# Reading substitutions in a minibinder against a vitamin B12 binding protein

The starting design was a 93-residue helical minibinder, modelled with its third, fourth and fifth helices against a loop-rich face of a bacterial vitamin B12 transport system substrate-binding protein. Nothing here was measured: all structures and binding effects are computational predictions.

Target sequence: MKYALLLLVLLCAVANASTDTNTEAERTPMRIIALAPHITEMLFAIGAGDKVVAVSDYSDYPAQAQSLPSVASYASINLEAVLALKPDVVIAWRSGNPAAELARLEALGIRIAYSDPLTLDDIASELIQLGELSGQQAQAQAVAQAFSQQLAELRAQYQHKKPLPVFFAMGTAPLSTVANNAWPQQMLTLCGAQNVFNRVKGDYPQVGIEQLLLAAPELIIQPVKQVDMADWRYWQRFSALPAVKKQQFLAIEADLIYRTTPRTISGIRQLCQGIDAYR

Starting binder sequence: MEAEDLENLDEEEFEELAEELREDGFDAFAELAEAFGVDDAPDLDDDDRRKYRSFPFRLMEMNLGPDDEDGQEEMLEFLRQFLEFLRRVRRRR

Backbone model:
């Protein structure tokens, strides 16, 4: 009788221990390092922000990302800092992060994944891929679907409107612009704008003021840090330009144009609305 | 400016060029790319095309960032990497 009771207690203890199932909520969270601002922003957008343990310089959006340590600039990766953080994955910008330092991290046993949107539509597919990588598949799918739907709506609304001749000013002395496969050119095409230099050679060509006068743009578009700080004084000496004669200028917040993230929808909407206002 | 002149920059000329990149946004970027003929290189391989496409994004972020000692050092390293890229592309042609 005494040993039968001890065996029953032991069986109950074993049975209770065997019902202890793990749940994904009780596991150690995945540890992600994001080596470019667009990667950080995309991870937060899909609900993976709690998994991000370090970022790169300039990773200022969303505001929560500003509290994370930076382990990289565009020029270099702090390999010792990366290793000390013991990441499960480092997500790198294939075009921009230094390939030799990424190869060194791989040789030291760090898992590297890549993000490099080349087209506007790639943002949605990359959100899905980051969702799979981070275990945020449901939220990534929802964010990607919303992005693709908004992009399609903007394209349908603006792409076939009356073309407006525009000049996208990357720089002013010398004049530089976008063309062909440049990232901002994709947005101009979506908005139904006529880029007056889209067929010149190169993606970021330098152009002459005489070429610009002959091209006769109706609108000058300029990316700026803050829209209310836009400065049009350089252009005022070129009163023969239709855009200058009519004082037709559009400032666009640079982060909304140059970051390959879901916020691009807001930038495209502002760009398309601004162009449409002068049609 | 000629590509030959840019291959032999002294330290002072290099620092002046880096300051132009910080002050004038994309002016020196476009001039350097044209001088090395990168815009006339129709057959860049995929890796070089991706690398080239990254430079205007990096430059925009640095020019919009804080103007401090860390920003100056980052711009100098950007210019070293950009010139090495341009020289490599030119040598292949």
């Amino acid at each position: 009788m005494k040993y039968a009771l001890l065996l029953l207690v032991l069986l109950c203890a074993v049975a209770n221990a065997s019902t202890d199932t793990n749940t994904e909520a009780e596991r150690t969270p995945m540890r992600i390092i994001a080596l470019a601002p667009h990667i950080t922003e995309m991870l937060f957008a899909i609900g993976a922000g709690d998994k991000v343990v370090a970022v790169s310089d300039y990773s200022d959006y969303p505001a929560q990302a500003q509290s994370l340590p930076s382990v990289a600039s565009y020029a270099s990766i702090n390999l010792e800092a990366v290793l000390a953080l013991k990441p499960d994955v480092v997500i790198a910008w294939r075009s921009g992060n230094p390939a030799a330092e990424l190869a060194r991290l791989e040789a030291l046993g760090i898992r590297i994944a890549y993000s490099d949107p080349l087209t506007l539509d790639d943002i949605a597919s990359e959100l899905i891929q980051l969702g799979e990588l981070s275990g945020q598949q449901a939220q990534a799918q929802a964010v990607a679907q919303a992005f693709s739907q908004q992009l399609a709506e903007l394209r349908a609304q603006y792409q076939h409107k009356k073309p407006l001749p525009v000049f996208f000013a990357m720089g002013t002395a010398p004049l530089s612009t976008v063309a062909n496969n440049a990232w901002p050119q994709q947005m101009l095409t979506l908005c139904g704008a006529q880029n007056v230099f889209n067929r010149v050679k190169g993606d970021y060509p330098q152009v002459g003021i005489e070429q610009l006068l002959l091209a006769a743009p109706e609108l000058i578009i300029q990316p700026v840090k803050q829209v209310d700080m836009a400065d049009w004084r350089y252009w005022q000496r070129f009163s023969a330009l239709p855009a200058v004669k009519k004082q037709q200028f559009l400032a666009i917040e640079a982060d909304l144009i140059y970051r390959t993230t879901p916020r691009t929808i807001s930038g495209i909407r502002q760009l398309c609305q601004g162009i449409d206002a002068y049609r | 400016m000629e590509a030959e002149d840019l291959e032999n920059l002294d330290e002072e000329e290099f620092e002046e060029l880096a300051e132009e990149l910080r002050e004038d946004g994309f002016d020196a970027f476009a001039e350097l790319a044209e001088a090395f003929g990168v815009d006339d290189a129709p057959d860049l391989d995929d890796d070089d095309r991706r690398k080239y496409r990254s430079f205007p994004f990096r430059l925009m972020e640095m020019n919009l960032g804080p103007d401090d000692e860390d920003g100056q050092e980052e711009m100098l390293e950007f210019l070293r990497q950009f010139l090495e890229f341009l020289r490599r592309v030119r040598r292949r042609r």

Helix 4 ran through the middle of the site. Its Phe57 lay against the target's Trp93, Trp183 and Tyr258, while its Arg50 and Glu61 formed salt bridges with the target's Asp116 and Arg259, respectively. Helix 3 met the target loop running from Met170 to Pro174, and helix 5 reached the target's Tyr58, Tyr74 and Ala75. Each variant was made from, and compared with, the best design up to that point, called the working design.

## 1. E31D

The binder bearing E31D was predicted to underperform the starting design. Glu31, on binder helix 3, had only grazed the target's Gln206, yet with the shorter aspartate the binder could not be placed reliably on the target. So faint a contact did not explain the loss. Glu31 stayed.

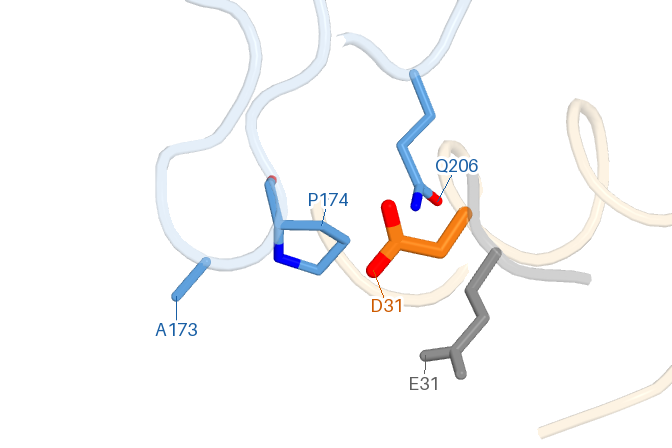
E31D, overlaid on the earlier pose, with the old side chain in gray, the new one in orange and target Ala173, Pro174 and Gln206 in blue. Only one of the repeated predictions is pictured each time, with dashes for its possible hydrogen bonds; the text counts only contacts that most of the models share.

## 2. D27S

D27S was a large predicted gain for binding. On helix 3, Asp27 had hydrogen-bonded to the backbone of the target's Thr172 and Ala173 and rested against both, as well as Pro174. Serine touched just Pro174 and bonded to its backbone, while the binder's Asp24 picked up the target's Gly171 and Thr172.

A small, neutral hydroxyl can donate a hydrogen bond as well as accept one, and it probably suited this stretch of backbone better than a carboxylate did. The variant became the working design.

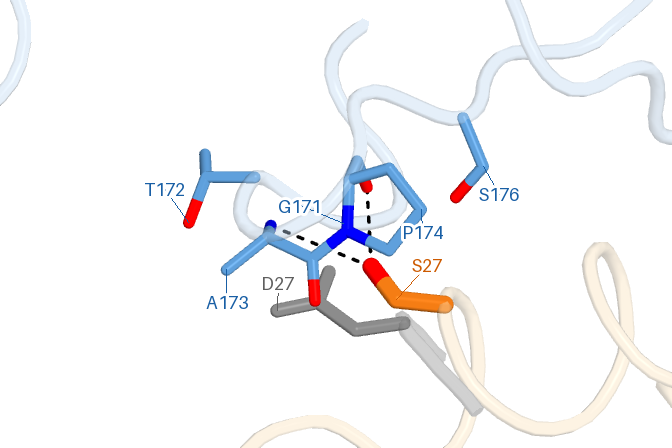
D27S beside target Gly171, Thr172, Ala173, Pro174 and Ser176.

## 3. F26L

With F26L, predicted binding dropped. Both side chains at this helix 3 position lay against the target's Met170, but the surroundings shifted: among other changes, the binder's Asp24 let go of the target's Gly171 and Thr172. Methionine packs well on aromatic rings, so leucine may have offered it a poorer surface. Phe26 was kept.

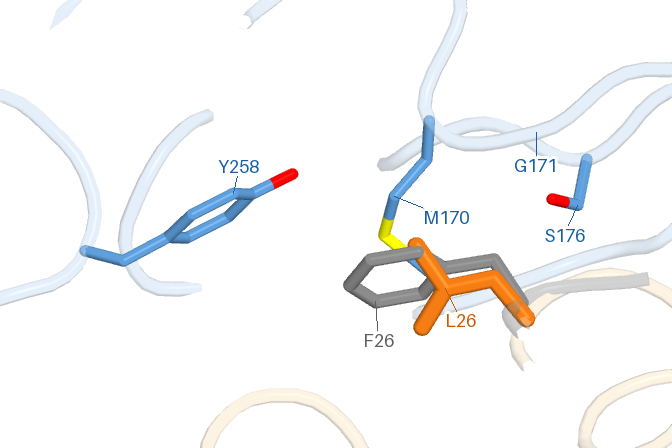
F26L with target Met170, Gly171, Ser176 and Tyr258.

## 4. S27T

When introduced into the working design, S27T severely impaired predicted binding. Ser27 had been tucked against the target's Pro174 and bonded to its backbone, whereas the threonine variant had no trustworthy placement from which to read contacts. Threonine keeps the hydroxyl but adds a branching methyl group, which may have crowded the target loop or sat poorly in helix 3. Serine remained.

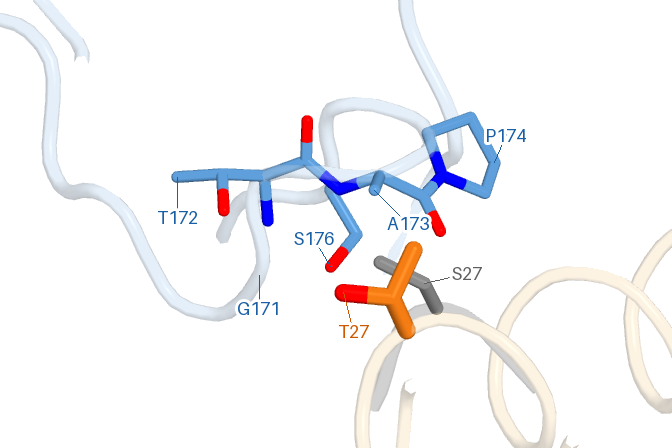
S27T, overlaid on the earlier pose, near target Thr172, Ala173 and Pro174.

## 5. L64E

The binder bearing L64E performed much like the working design in the predictions. Leu64, at the end of helix 4, had leaned on the target's Ala254 and Asp255. Glutamate lay against the target's Lys225 instead, but formed no salt bridge despite the opposite charges. This looked like an even trade, and it was not carried forward.

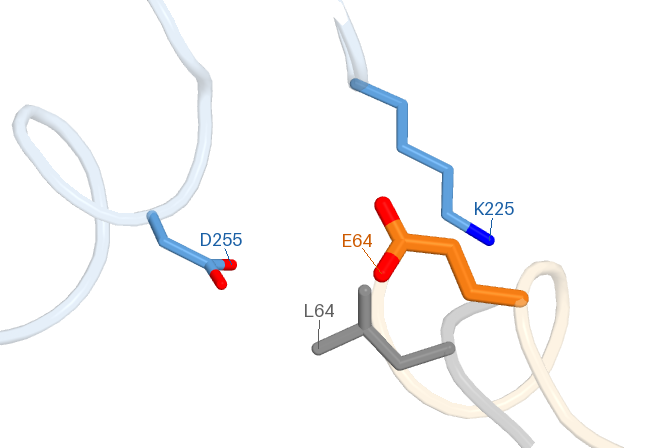
L64E near target Lys225 and Asp255, with the earlier binder overlaid on the new pose.

## 6. G65H

G65H was a gain for modelled binding. Gly65, in the binder loop after helix 4, had offered only a backbone hydrogen bond to the target's Lys225. Histidine gave that up, rested against the target's Tyr58 and hydrogen-bonded to its Asp255. The binder's Phe57 also regained a contact with the target's Tyr258.

An imidazole ring can both pack and donate a hydrogen bond, which plausibly suited a spot between an aromatic and an acidic residue. G65H joined D27S in the working design.

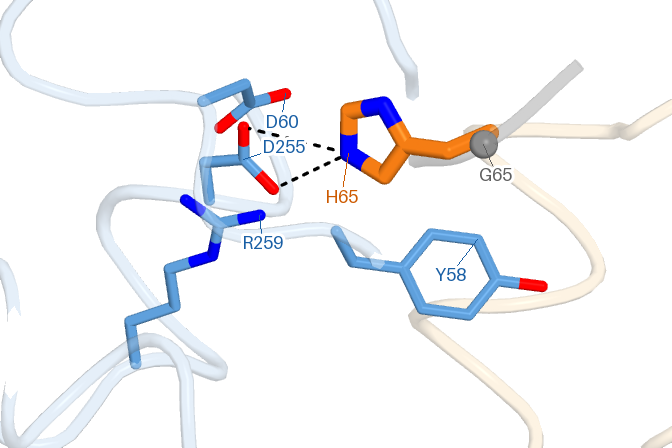
G65H among target Tyr58, Asp60, Asp255 and Arg259.

## 7. F26I

Computed binding fell with F26I. Isoleucine still touched the target's Met170, but the binder's Asp24 lost its bond to the target's Ala173, and its Phe57 came away from the target's Trp93. New contacts made by the binder's Arg58 and Glu74 evidently did not compensate. Since leucine had also fallen short, the flat ring seemed to matter beyond hydrophobicity alone, and Phe26 stayed.

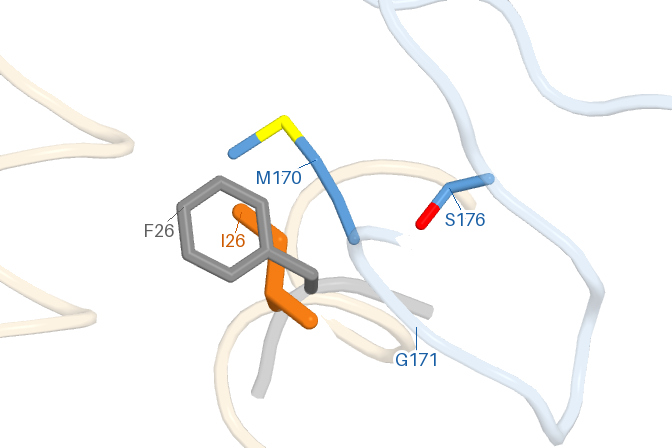
F26I next to target Met170, Gly171 and Ser176.

## 8. D39E

Introducing D39E had no appreciable effect on predicted binding. This binder loop residue kept its contact with the target's Gly202, and the longer side chain added a hydrogen bond to the backbone of the target's Asp203. A bond made by a flexible side chain competes with water, which may be why it brought so little. The working design retained Asp39.

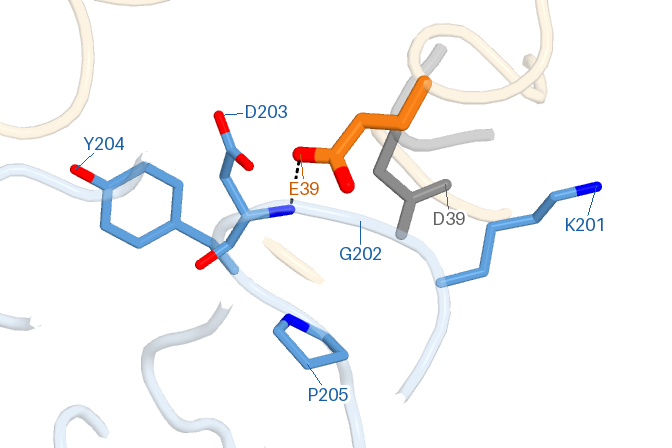
D39E along the target loop from Lys201 to Pro205.

## 9. E77N

The variant carrying E77N was predicted to do about as well as the working design. Glutamate and asparagine both rested against the target's Ala75 from helix 5, and no other contact changed. That contact apparently needed neither the charge nor the extra length. The substitution was not adopted.

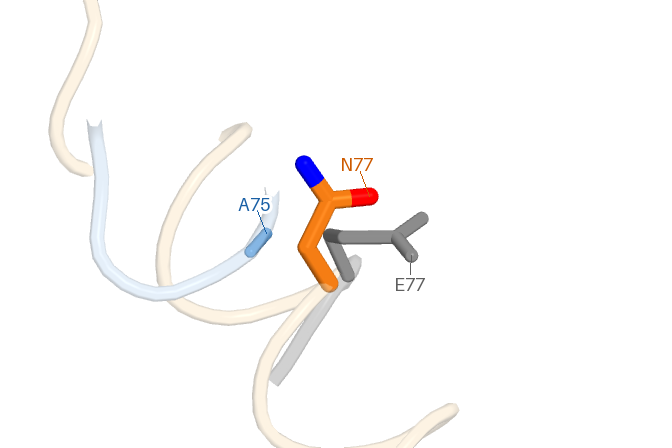
E77N beside target Ala75.

## 10. A30K

A30K was a large loss for predicted binding. Ala30, on helix 3, had sat against the target's Gln206. Lysine kept that contact and added a hydrogen bond to the backbone of the target's Tyr204. However, the binder's Asp24 and Ser27 lost their bonds to the target's Ala173 and Pro174, and its Phe29 parted from Tyr204.

The long, charged side chain probably disturbed the seating of helix 3, costing more than its own bond was worth. Ala30 was kept.

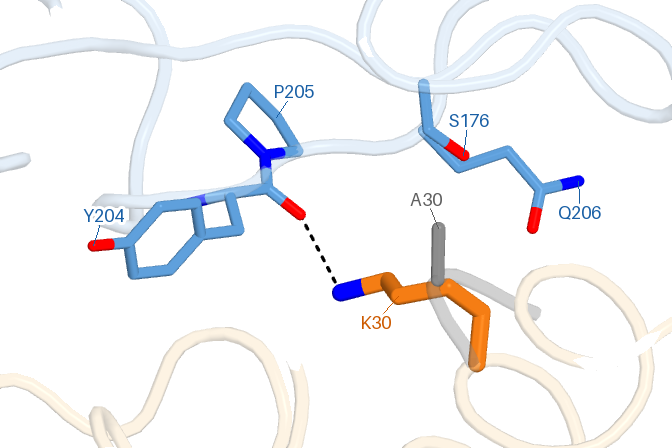
A30K with target Ser176, Tyr204, Pro205 and Gln206.

## 11. D24E

Given D24E, modelled binding stayed about level. Asp24, in the loop before helix 3, had bonded to the backbone of the target's Thr172 and Ala173, whereas glutamate only brushed Ala173. Elsewhere, the binder's Arg53 gained a bond to the backbone of the target's Pro117. Either the lost bonds were worth little or the new one offset them. Asp24 remained.

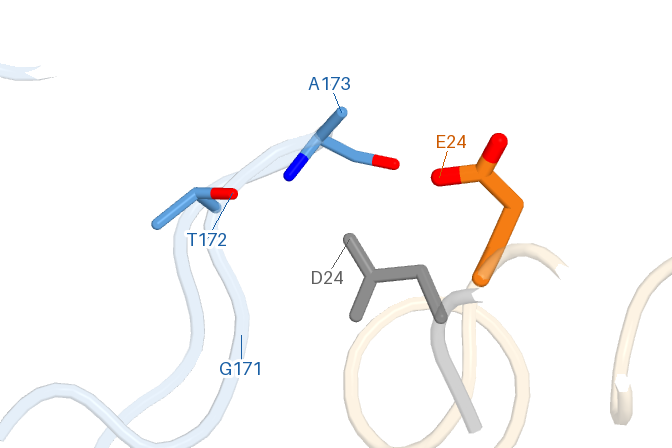
D24E near target Gly171, Thr172 and Ala173.

## 12. E61R

Placed in the working design, E61R sharply weakened predicted binding. Glu61, on helix 4, had formed a salt bridge with the target's Arg259, hydrogen-bonded to its Tyr74 and touched its Tyr58, though it sat close to the like-charged Asp255. Arginine made salt bridges with the target's Asp60 and Asp255, but lost the Tyr74 hydrogen bond and brought positive charge next to Arg259.

The Arg259 and Tyr74 pairings seemed to outweigh the new bridges, although arginine's bulk may also have hurt. The variant was dropped.

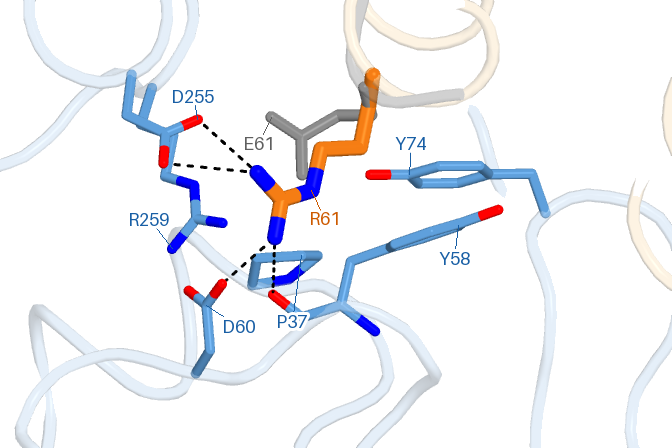
E61R among target Tyr58, Asp60, Tyr74, Asp255 and Arg259.

## 13. E61D

The binder bearing E61D was predicted to outperform the working design. Aspartate kept all of glutamate's target partners, including the Arg259 salt bridge, the Tyr74 hydrogen bond and the unfavorable closeness to Asp255. Elsewhere, the backbone of the binder's Phe26 gained a bond to the target's Ser176, and its Leu64 left the target's Ala254.

These contacts did not clearly explain the gain, though a shorter acid may have made the same interactions while giving up less flexibility. E61D was carried forward with D27S and G65H.

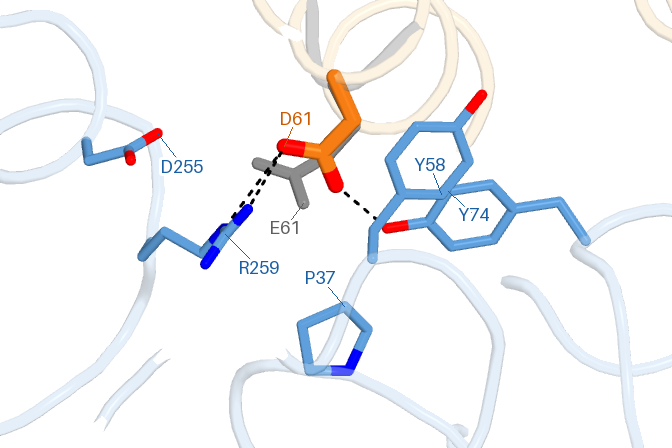
E61D among target Pro37, Tyr58, Tyr74, Asp255 and Arg259.

## 14. R50D

R50D was roughly binding-neutral in the predictions. Arg50, on helix 4, had touched the target's Arg94, Ser95 and Leu118 and formed a salt bridge with its Asp116. Aspartate kept only the Leu118 contact and faced Asp116 with a like charge, while the binder's Lys51 picked up a bond to the Ser95 backbone. Tolerance of this charge reversal suggested that the bridge contributed little. Arg50 stayed in the working design.

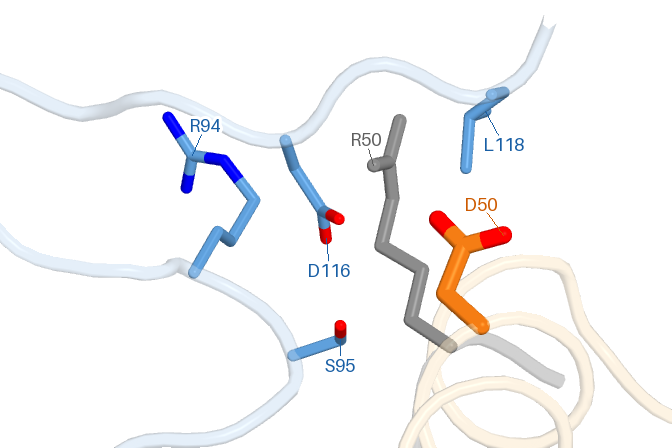
R50D with target Arg94, Ser95, Asp116 and Leu118.

## 15. D43E

Predicted binding held about steady with D43E. Neither acid made a lasting contact with the target from this loop before helix 4, consistent with the lack of effect. The substitution was not kept.

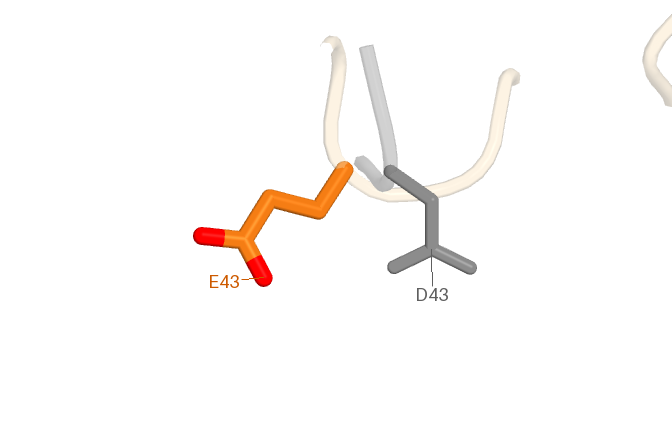
D43E, with no target residue near enough to be drawn.

## The resulting design

The best design overall carried D27S, E61D and G65H. It was predicted to bind far better than the starting design, and its interface was modelled with confidence.

Final binder sequence: MEAEDLENLDEEEFEELAEELREDGFSAFAELAEAFGVDDAPDLDDDDRRKYRSFPFRLMDMNLHPDDEDGQEEMLEFLRQFLEFLRRVRRRR

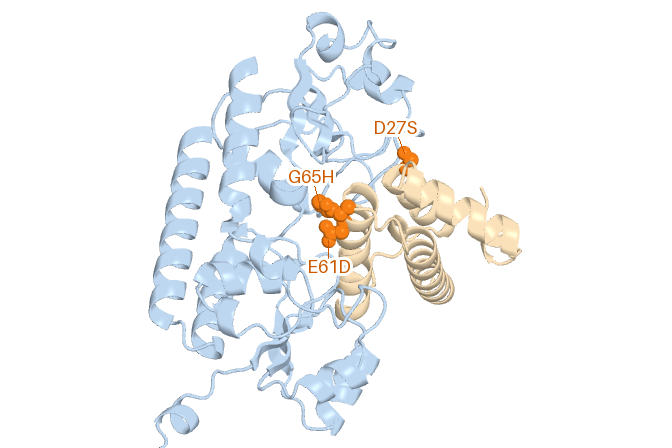
The whole final complex, with the target in pale blue, the binder in pale orange and the side chains changed from the start as orange spheres.

## What this target wants from a binder

Against the target's Met170 to Pro174 loop and Gln206, the predictions favored a closely fitted helix 3: an aromatic ring at binder position 26, a small unbranched hydroxyl at 27 and a small side chain at 30. They disfavored leucine or isoleucine at 26, aspartate or threonine at 27, lysine at 30 and, for unclear reasons, aspartate at 31.

Around the target's Tyr58, Tyr74, Asp255 and Arg259, they favored a short acid at binder position 61 and histidine over glycine at 65. The binder's Phe57 lay in the target's aromatic patch of Trp93, Trp183 and Tyr258, but it was never substituted, so its importance was only a structural inference.

Binder positions 24, 39, 43, 50, 64 and 77 each tolerated the one substitution tried. Overall, the predictions favored side chains sized to their site and argued against long, positive ones at 30 or 61, even when those made new hydrogen bonds or salt bridges.